User: The target is NADPH azoreductase from Bacillota.

Target sequence: MSILFINGSPNKNGNTVRLTKKFLKDQEFKTLNLVDYKIYSYGQNFEDDQLDEVIEQMKKADTIVIGSPLYWHSMSGAIRNILDRFYGYVDESLLQGKDMYFVFQGYAPTKEQLAAGEYTMSRFAKLYGMNYKGMITE

Starting binder sequence: MDSELEGFDEEERILITAGRVIIAEAAEGEGDGAVDYVARDLRELGYTKVAERLESLYANKDNEALRELGENFADYLREARARKEPRGQ

Here is the predicted structure of the unmutated complex.
Amino acid sequence: MSILFINGSPNKNGNTVRLTKKFLKDQEFKTLNLVDYKIYSYGQNFEDDQLDEVIEQMKKADTIVIGSPLYWHSMSGAIRNILDRFYGYVDESLLQGKDMYFVFQGYAPTKEQLAAGEYTMSRFAKLYGMNYKGMITE
Amino acid sequence: MDSELEGFDEEERILITAGRVIIAEAAEGEGDGAVDYVARDLRELGYTKVAERLESLYANKDNEALRELGENFADYLREARARKEPRGQ
Repeated sequence: MSILFINGSPNKNGNTVRLTKKFLKDQEFKTLNLVDYKIYSYGQNFEDDQLDEVIEQMKKADTIVIGSPLYWHSMSGAIRNILDRFYGYVDESLLQGKDMYFVFQGYAPTKEQLAAGEYTMSRFAKLYGMNYKGMITE
Repeated sequence: MDSELEGFDEEERILITAGRVIIAEAAEGEGDGAVDYVARDLRELGYTKVAERLESLYANKDNEALRELGENFADYLREARARKEPRGQ
């Protein structure tokens, strides 16, 4: 059983990564740093777009851990872009049966900000057939 | 302790709490596909007119009206709920 960590932070050694490592402890996992991928906005069509590479890695994992810092009172733009690009493009059964966790942290978040982030990601998981397992925050 | 949530079930309370933030972020000019999720949940719970209003305001980038919707989200759902069961049917 394999674990993929999708890191929505531009910081490969920041608090999102630290919290994810703490959560996963001794479990082995692969890291996909979205900052290293060219994923264009919804409606753009460029030949060097790498969304399909991200999707292929997600398909290979049994457990997906999506990590995002809290930016501007919400999740990172990189993660939002993934959600937008999935809509109407990814088959809703593609990730059927996989487990998904959400790692979400920021400076002094309100309960409402955390609830909105969890709501969004739990609905994303449900839409694409994944089992939402919970949010990890500090 | 939030009296604005009185009379709503758990699903509705979650939607209102998260939706306030999601709509406020959309009103600040953030692109946010989560507005679509809020609209879907509104429809599933029977708040179709509120969902249509949200979608229209977002599509037209009427940020002032979006902000007003988010700030008064519970009231919009409460009013729509009263119309959801007219005559007590």

Model: All structures and binding effects discussed here are computed predictions, not measurements.

User: The binder's Y37 rests against target T120, R123, F124 and L127, with a backbone hydrogen bond to Y119. Is it true that Y37E would leave binding unaffected?

Model: No, predicted binding drops sharply, and no reliable bound arrangement emerges. A charged glutamate is probably a poor substitute for a broad ring against this largely nonpolar patch.

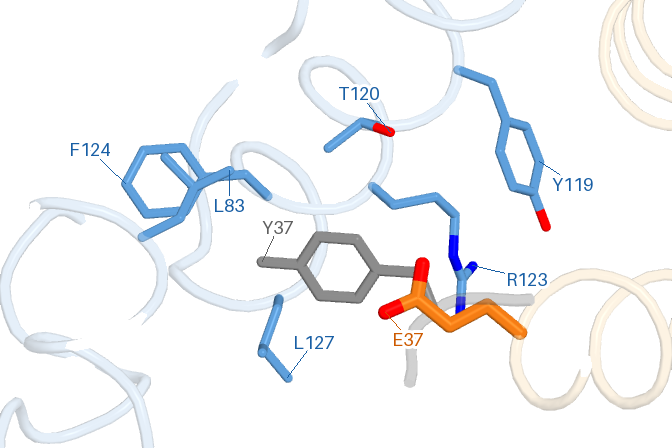
Y37E, with the old side chain gray, the new one orange, and target residues including T120, R123, F124 and L127 blue. In every panel, a dashed line is a polar contact in that particular model; the text counts only contacts that most of the models share.

User: Binder T17 touches target E112. Tell me if T17Y compromises binding.

Model: Yes, modelled binding is severely compromised. The variant cannot be placed with confidence, so its contacts are unknown, but tyrosine may be too bulky here.

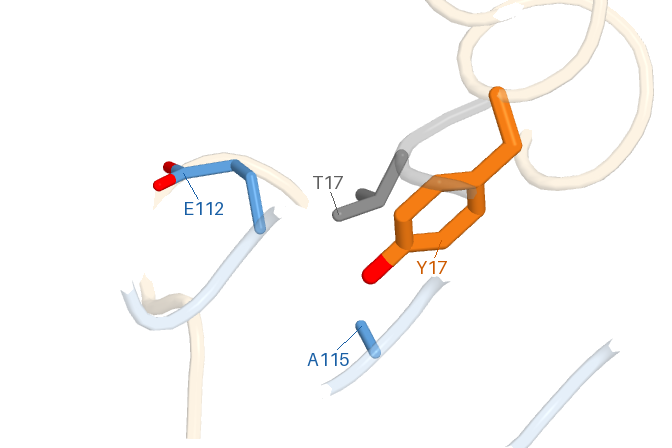
T17Y overlaid on the starting pose, with target E112 and A115.

User: A18, in the binder's first helix, sits against target A116 and Y119. Can the A18E variant out-bind the parent sequence?

Model: No, it is predicted to fall far short, with no dependable complex. Alanine likely lets the helices lie close together, leaving little room for a longer, charged side chain.

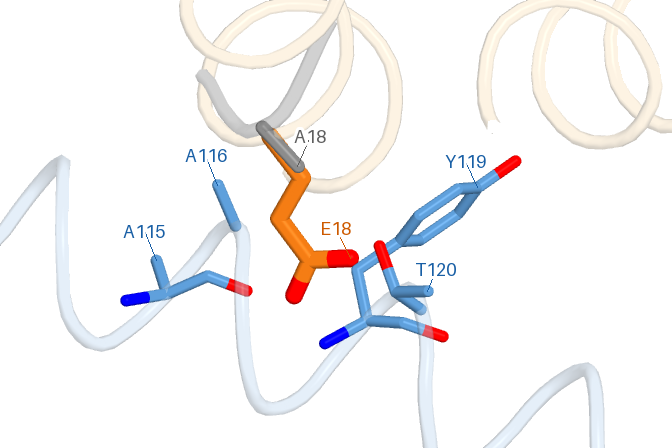
A18E overlaid on the starting pose, with target A115, A116, Y119 and T120.

User: Take that same alanine, against target A116 and Y119. Sort A18R into one of three bins: stronger binder, weaker binder, or no change.

Model: Weaker binder, by a large predicted margin, and its placement is uncertain. Since both charges fare badly, size or charge burial seems more important than sign.

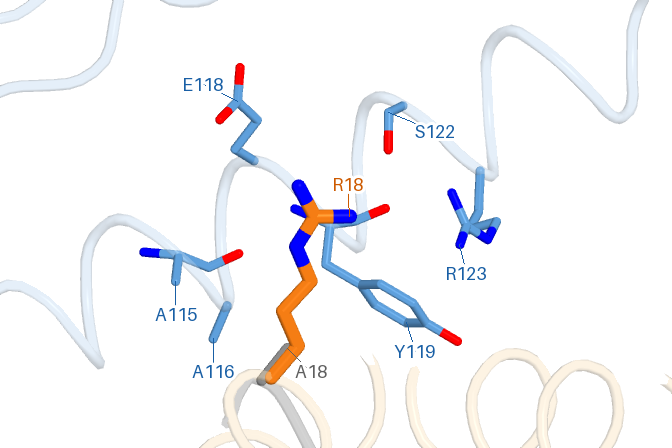
A18R overlaid on the starting pose, with target residues including A116, E118 and Y119.

User: Back to binder Y37, which covers target T120, R123, F124 and L127. Say whether Y37T hurts or helps binding.

Model: It hurts predicted binding badly, and no convincing docked structure results. Threonine keeps a hydroxyl and adds no charge, which suggests that the ring's reach and surface are what is missed.

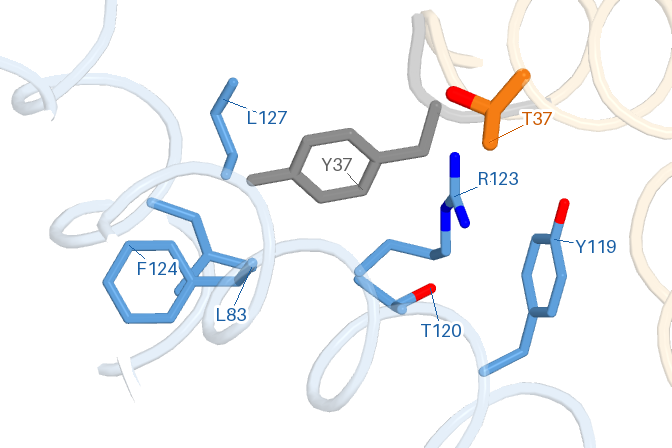
Y37T among target L83, Y119, T120, R123, F124 and L127.

User: Binder T17 lies against the target's acidic E112. Real talk, is T17K bad news for binding?

Model: Yes, computed binding suffers. Lysine could in principle pair with glutamate, but there is no trustworthy pose to show it. Together with T17Y, this suggests a preference for a compact residue.

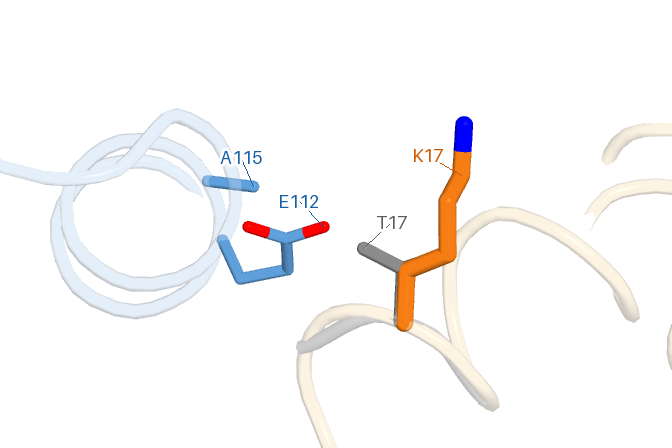
T17K overlaid on the starting pose, beside target E112 and A115.

User: Binder D41 touches target Y119 and R123, making a hydrogen bond to the first and a salt bridge to the second. Is it true that D41I would leave binding unaffected?

Model: No, binding is expected to drop steeply. The bound geometry is unresolved, but isoleucine's side chain can make neither polar interaction, which probably explains the loss.

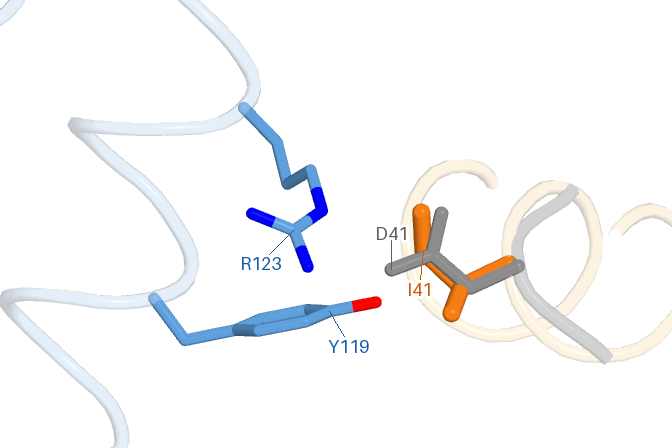
D41I overlaid on the starting pose, with target Y119 and R123.

User: G33, in the binder's second helix, makes a backbone hydrogen bond to target D84. Tell me if G33A compromises binding.

Model: It doesn't; it greatly strengthens predicted binding, and G33A enters the parent sequence. Alanine keeps the hydrogen bond and nestles against target L83 and D84, while binder D36 gains packing and a hydrogen bond with target Y87. The methyl group plausibly fills a gap, and alanine may also steady the helix better than glycine.

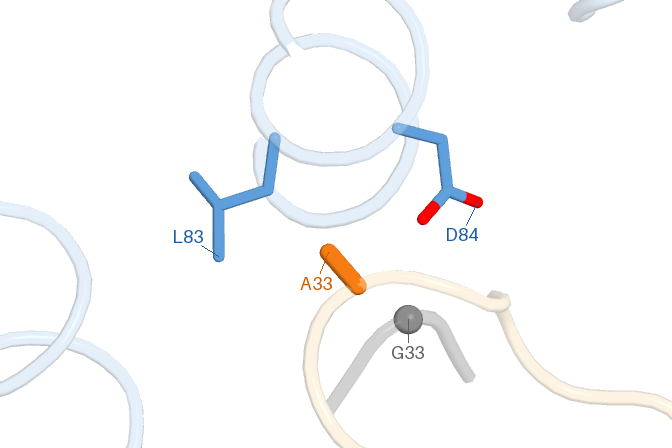
G33A with target L83 and D84.

User: Binder D36 now touches target Y87 and hydrogen-bonds to it. Can the D36F variant out-bind the parent sequence?

Model: Yes, it is predicted to, so this replacement is kept too. F36 lies against target Y87 without the hydrogen bond. Binder Y37 gains contact with target Y87 and L127, while binder A33 loses its packing against target D84. Nonpolar contact with the Y87 ring appears to be worth more than the polar bond.

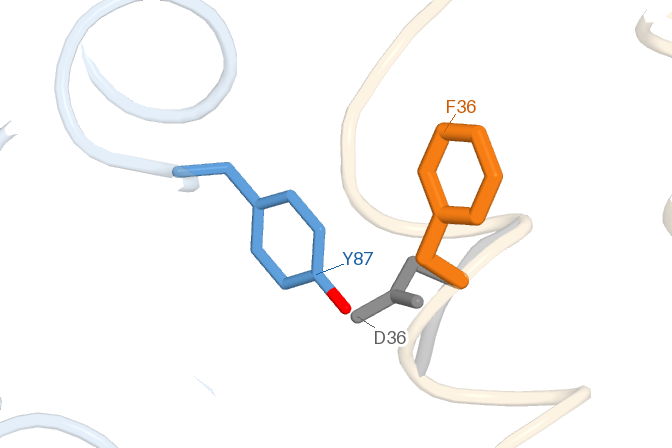
D36F beside target Y87.

User: In this G33A+D36F parent sequence, Y37 touches target Y87, T120, R123, F124 and L127, with its backbone hydrogen bond to Y119. Which bin does Y37E belong in here: stronger, weaker, or no change?

Model: Much weaker, by prediction, again without a credible bound structure. The improvements nearby apparently cannot make up for trading this ring for a charge.

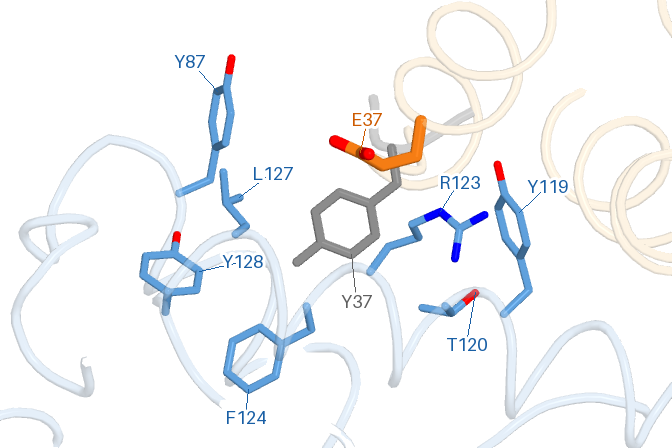
Y37E with target residues including Y87, F124, L127 and Y128.

User: D32, in a binder loop, sits near the similarly charged target D84. Say whether D32N hurts or helps binding.

Model: It helps modelled binding, and D32N joins the parent sequence. N32 only grazes target R80 and D84, so the gain probably comes from removing repulsion between two acids.

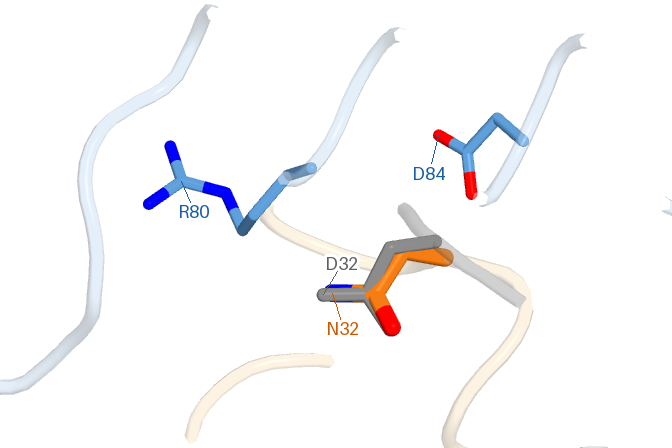
D32N with target R80 and D84.

User: Binder V21 contacts target E112 and A116. Real talk, is V21M bad news for binding?

Model: No, the prediction is neutral, and V21 stays. Methionine keeps both contacts and also reaches target Q113. The extra contact may be too minor to matter, or offset by the cost of ordering a flexible side chain.

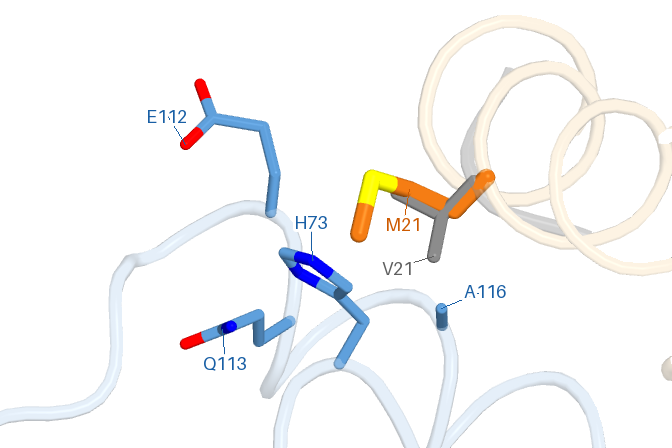
V21M with target H73, E112, Q113 and A116.

User: Binder F36 leans on target Y87. Is it true that F36M would leave binding unaffected?

Model: Yes, computed binding is essentially unaffected, and the parent sequence retains F36. Methionine also lies against Y87, suggesting that this position needs nonpolar surface but not necessarily a ring.

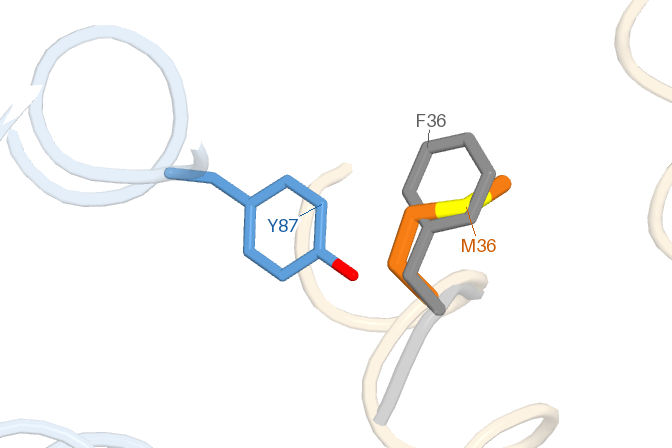
F36M beside target Y87.

User: Binder N32 makes only glancing contact with target R80 and D84. Tell me if N32Y compromises binding.

Model: No, predicted binding is intact at about the same level, so N32 remains. Tyrosine just brushes target D84. A tie between such different neutral residues supports the idea that losing the negative charge is what counts.

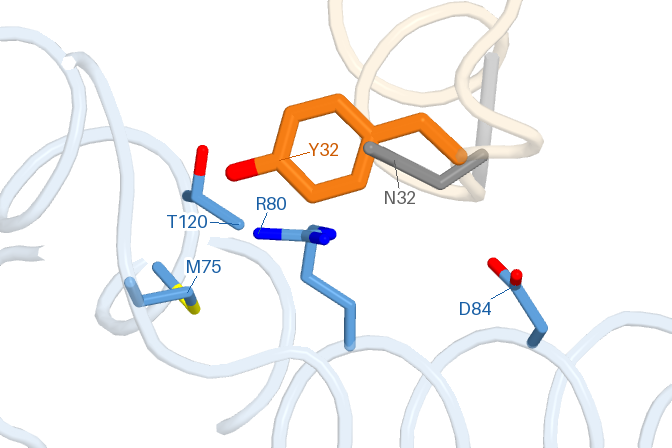
N32Y with target M75, R80, D84 and T120.

User: Binder V38 sits against target Y119. Can the V38Y variant out-bind the parent sequence?

Model: No, its expected binding falls far short. Y38 still touches target Y119, but binder Y37 loses its backbone hydrogen bond to that residue. The larger ring may disturb the close fit of the second helix.

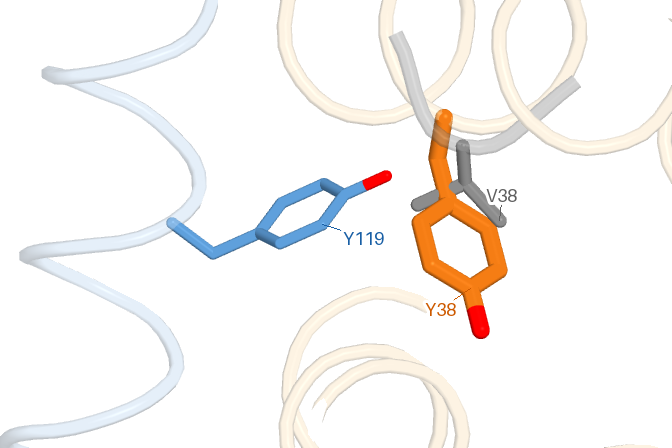
V38Y beside target Y119.

User: Binder Y37 currently contacts target Y87, T120, R123 and F124, plus Y119 through the backbone hydrogen bond. Sort Y37F: stronger binder, weaker binder, or no change.

Model: Weaker binder, according to the prediction. Phenylalanine preserves all those interactions and adds contact with target L127, so the contacts don't explain the loss. The hydroxyl seems to contribute something beyond the ring, and Y37 stays.

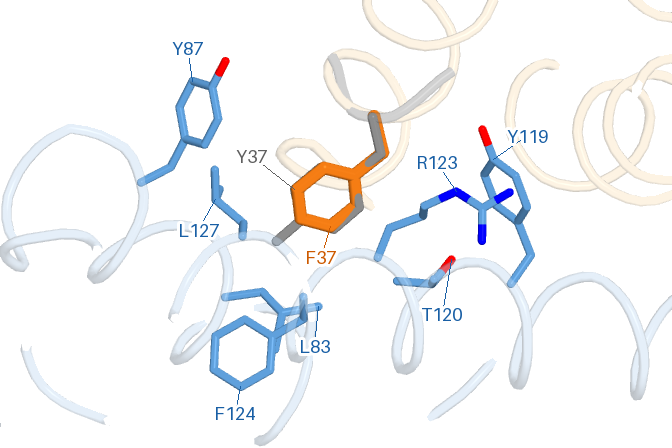
Y37F with target residues including Y87, T120, R123, F124 and L127.

User: Binder D41 still lies against target Y119 and R123, with its hydrogen bond and salt bridge. Say whether D41E hurts or helps.

Model: It hurts computed binding. Glutamate keeps both polar interactions but loses packing against target R123, and the backbone hydrogen bond between binder Y37 and target Y119 disappears. Alongside D41I, this suggests that both the acid and its short reach matter.

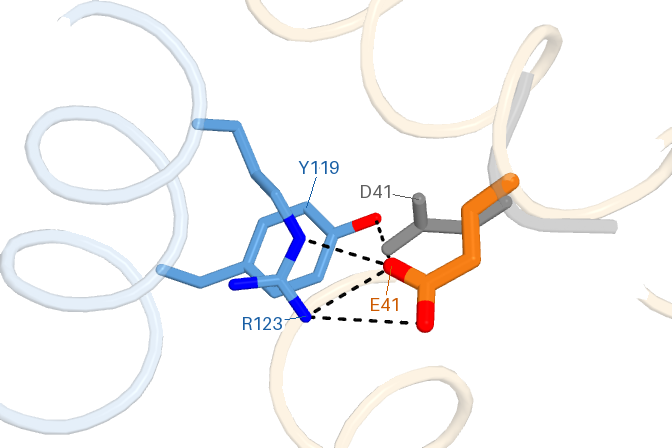
D41E with target Y119 and R123.

User: Binder A33 now touches target L83 and Y87 and keeps its backbone hydrogen bond to D84. Real talk, is A33V bad news for binding?

Model: No, it's neutral news for predicted binding, and A33 is retained. Valine keeps those interactions and adds packing against target D84, while binder E30 gains a backbone hydrogen bond to target R80. A methyl group may already supply most of the benefit available over glycine.

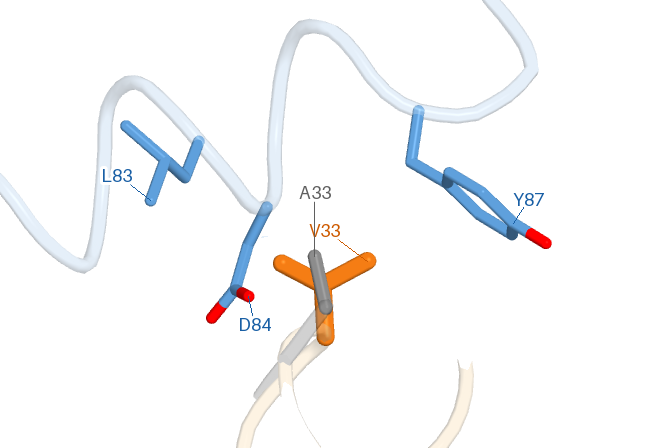
A33V with target L83, D84 and Y87.

User: Which design ranks best overall, and what does this target want from a binder?

Model: The best is D32N+G33A+D36F, which has a confidently modelled interface and is predicted to bind far better than the starting design.

Its sequence: MDSELEGFDEEERILITAGRVIIAEAAEGEGNAAVFYVARDLRELGYTKVAERLESLYANKDNEALRELGENFADYLREARARKEPRGQ

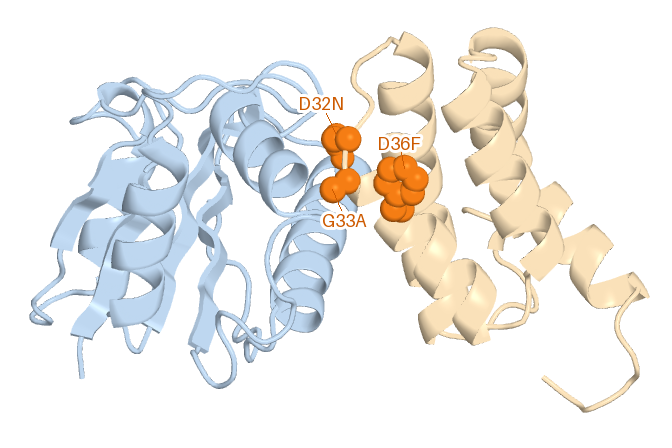
The whole final complex, with the target pale blue, the binder pale orange, and the side chains of D32N+G33A+D36F as orange spheres.

The predictions favor two binder helices fitted closely around target Y119. On the second helix, they favor tyrosine at 37 across target Y87, T120, R123 and F124, and aspartate at 41 engaging target Y119 and R123. Even the conservative Y37F and D41E lose ground. Binder position 38 suits valine much better than bulky tyrosine.

On the first helix, they favor compact residues: threonine at 17 against target E112, and alanine at 18 against target A116 and Y119. Large or charged replacements are best avoided at both, whereas position 21 accepts valine or methionine.

The predicted gains lie near target L83, D84 and Y87. There the binder does best with alanine or valine instead of glycine at 33, phenylalanine or methionine instead of aspartate at 36, and a neutral residue at 32, which avoids placing an acid beside target D84. The final model also has salt bridges from binder E30 to target R80 and from binder R40 to target E92, though no step tests their worth.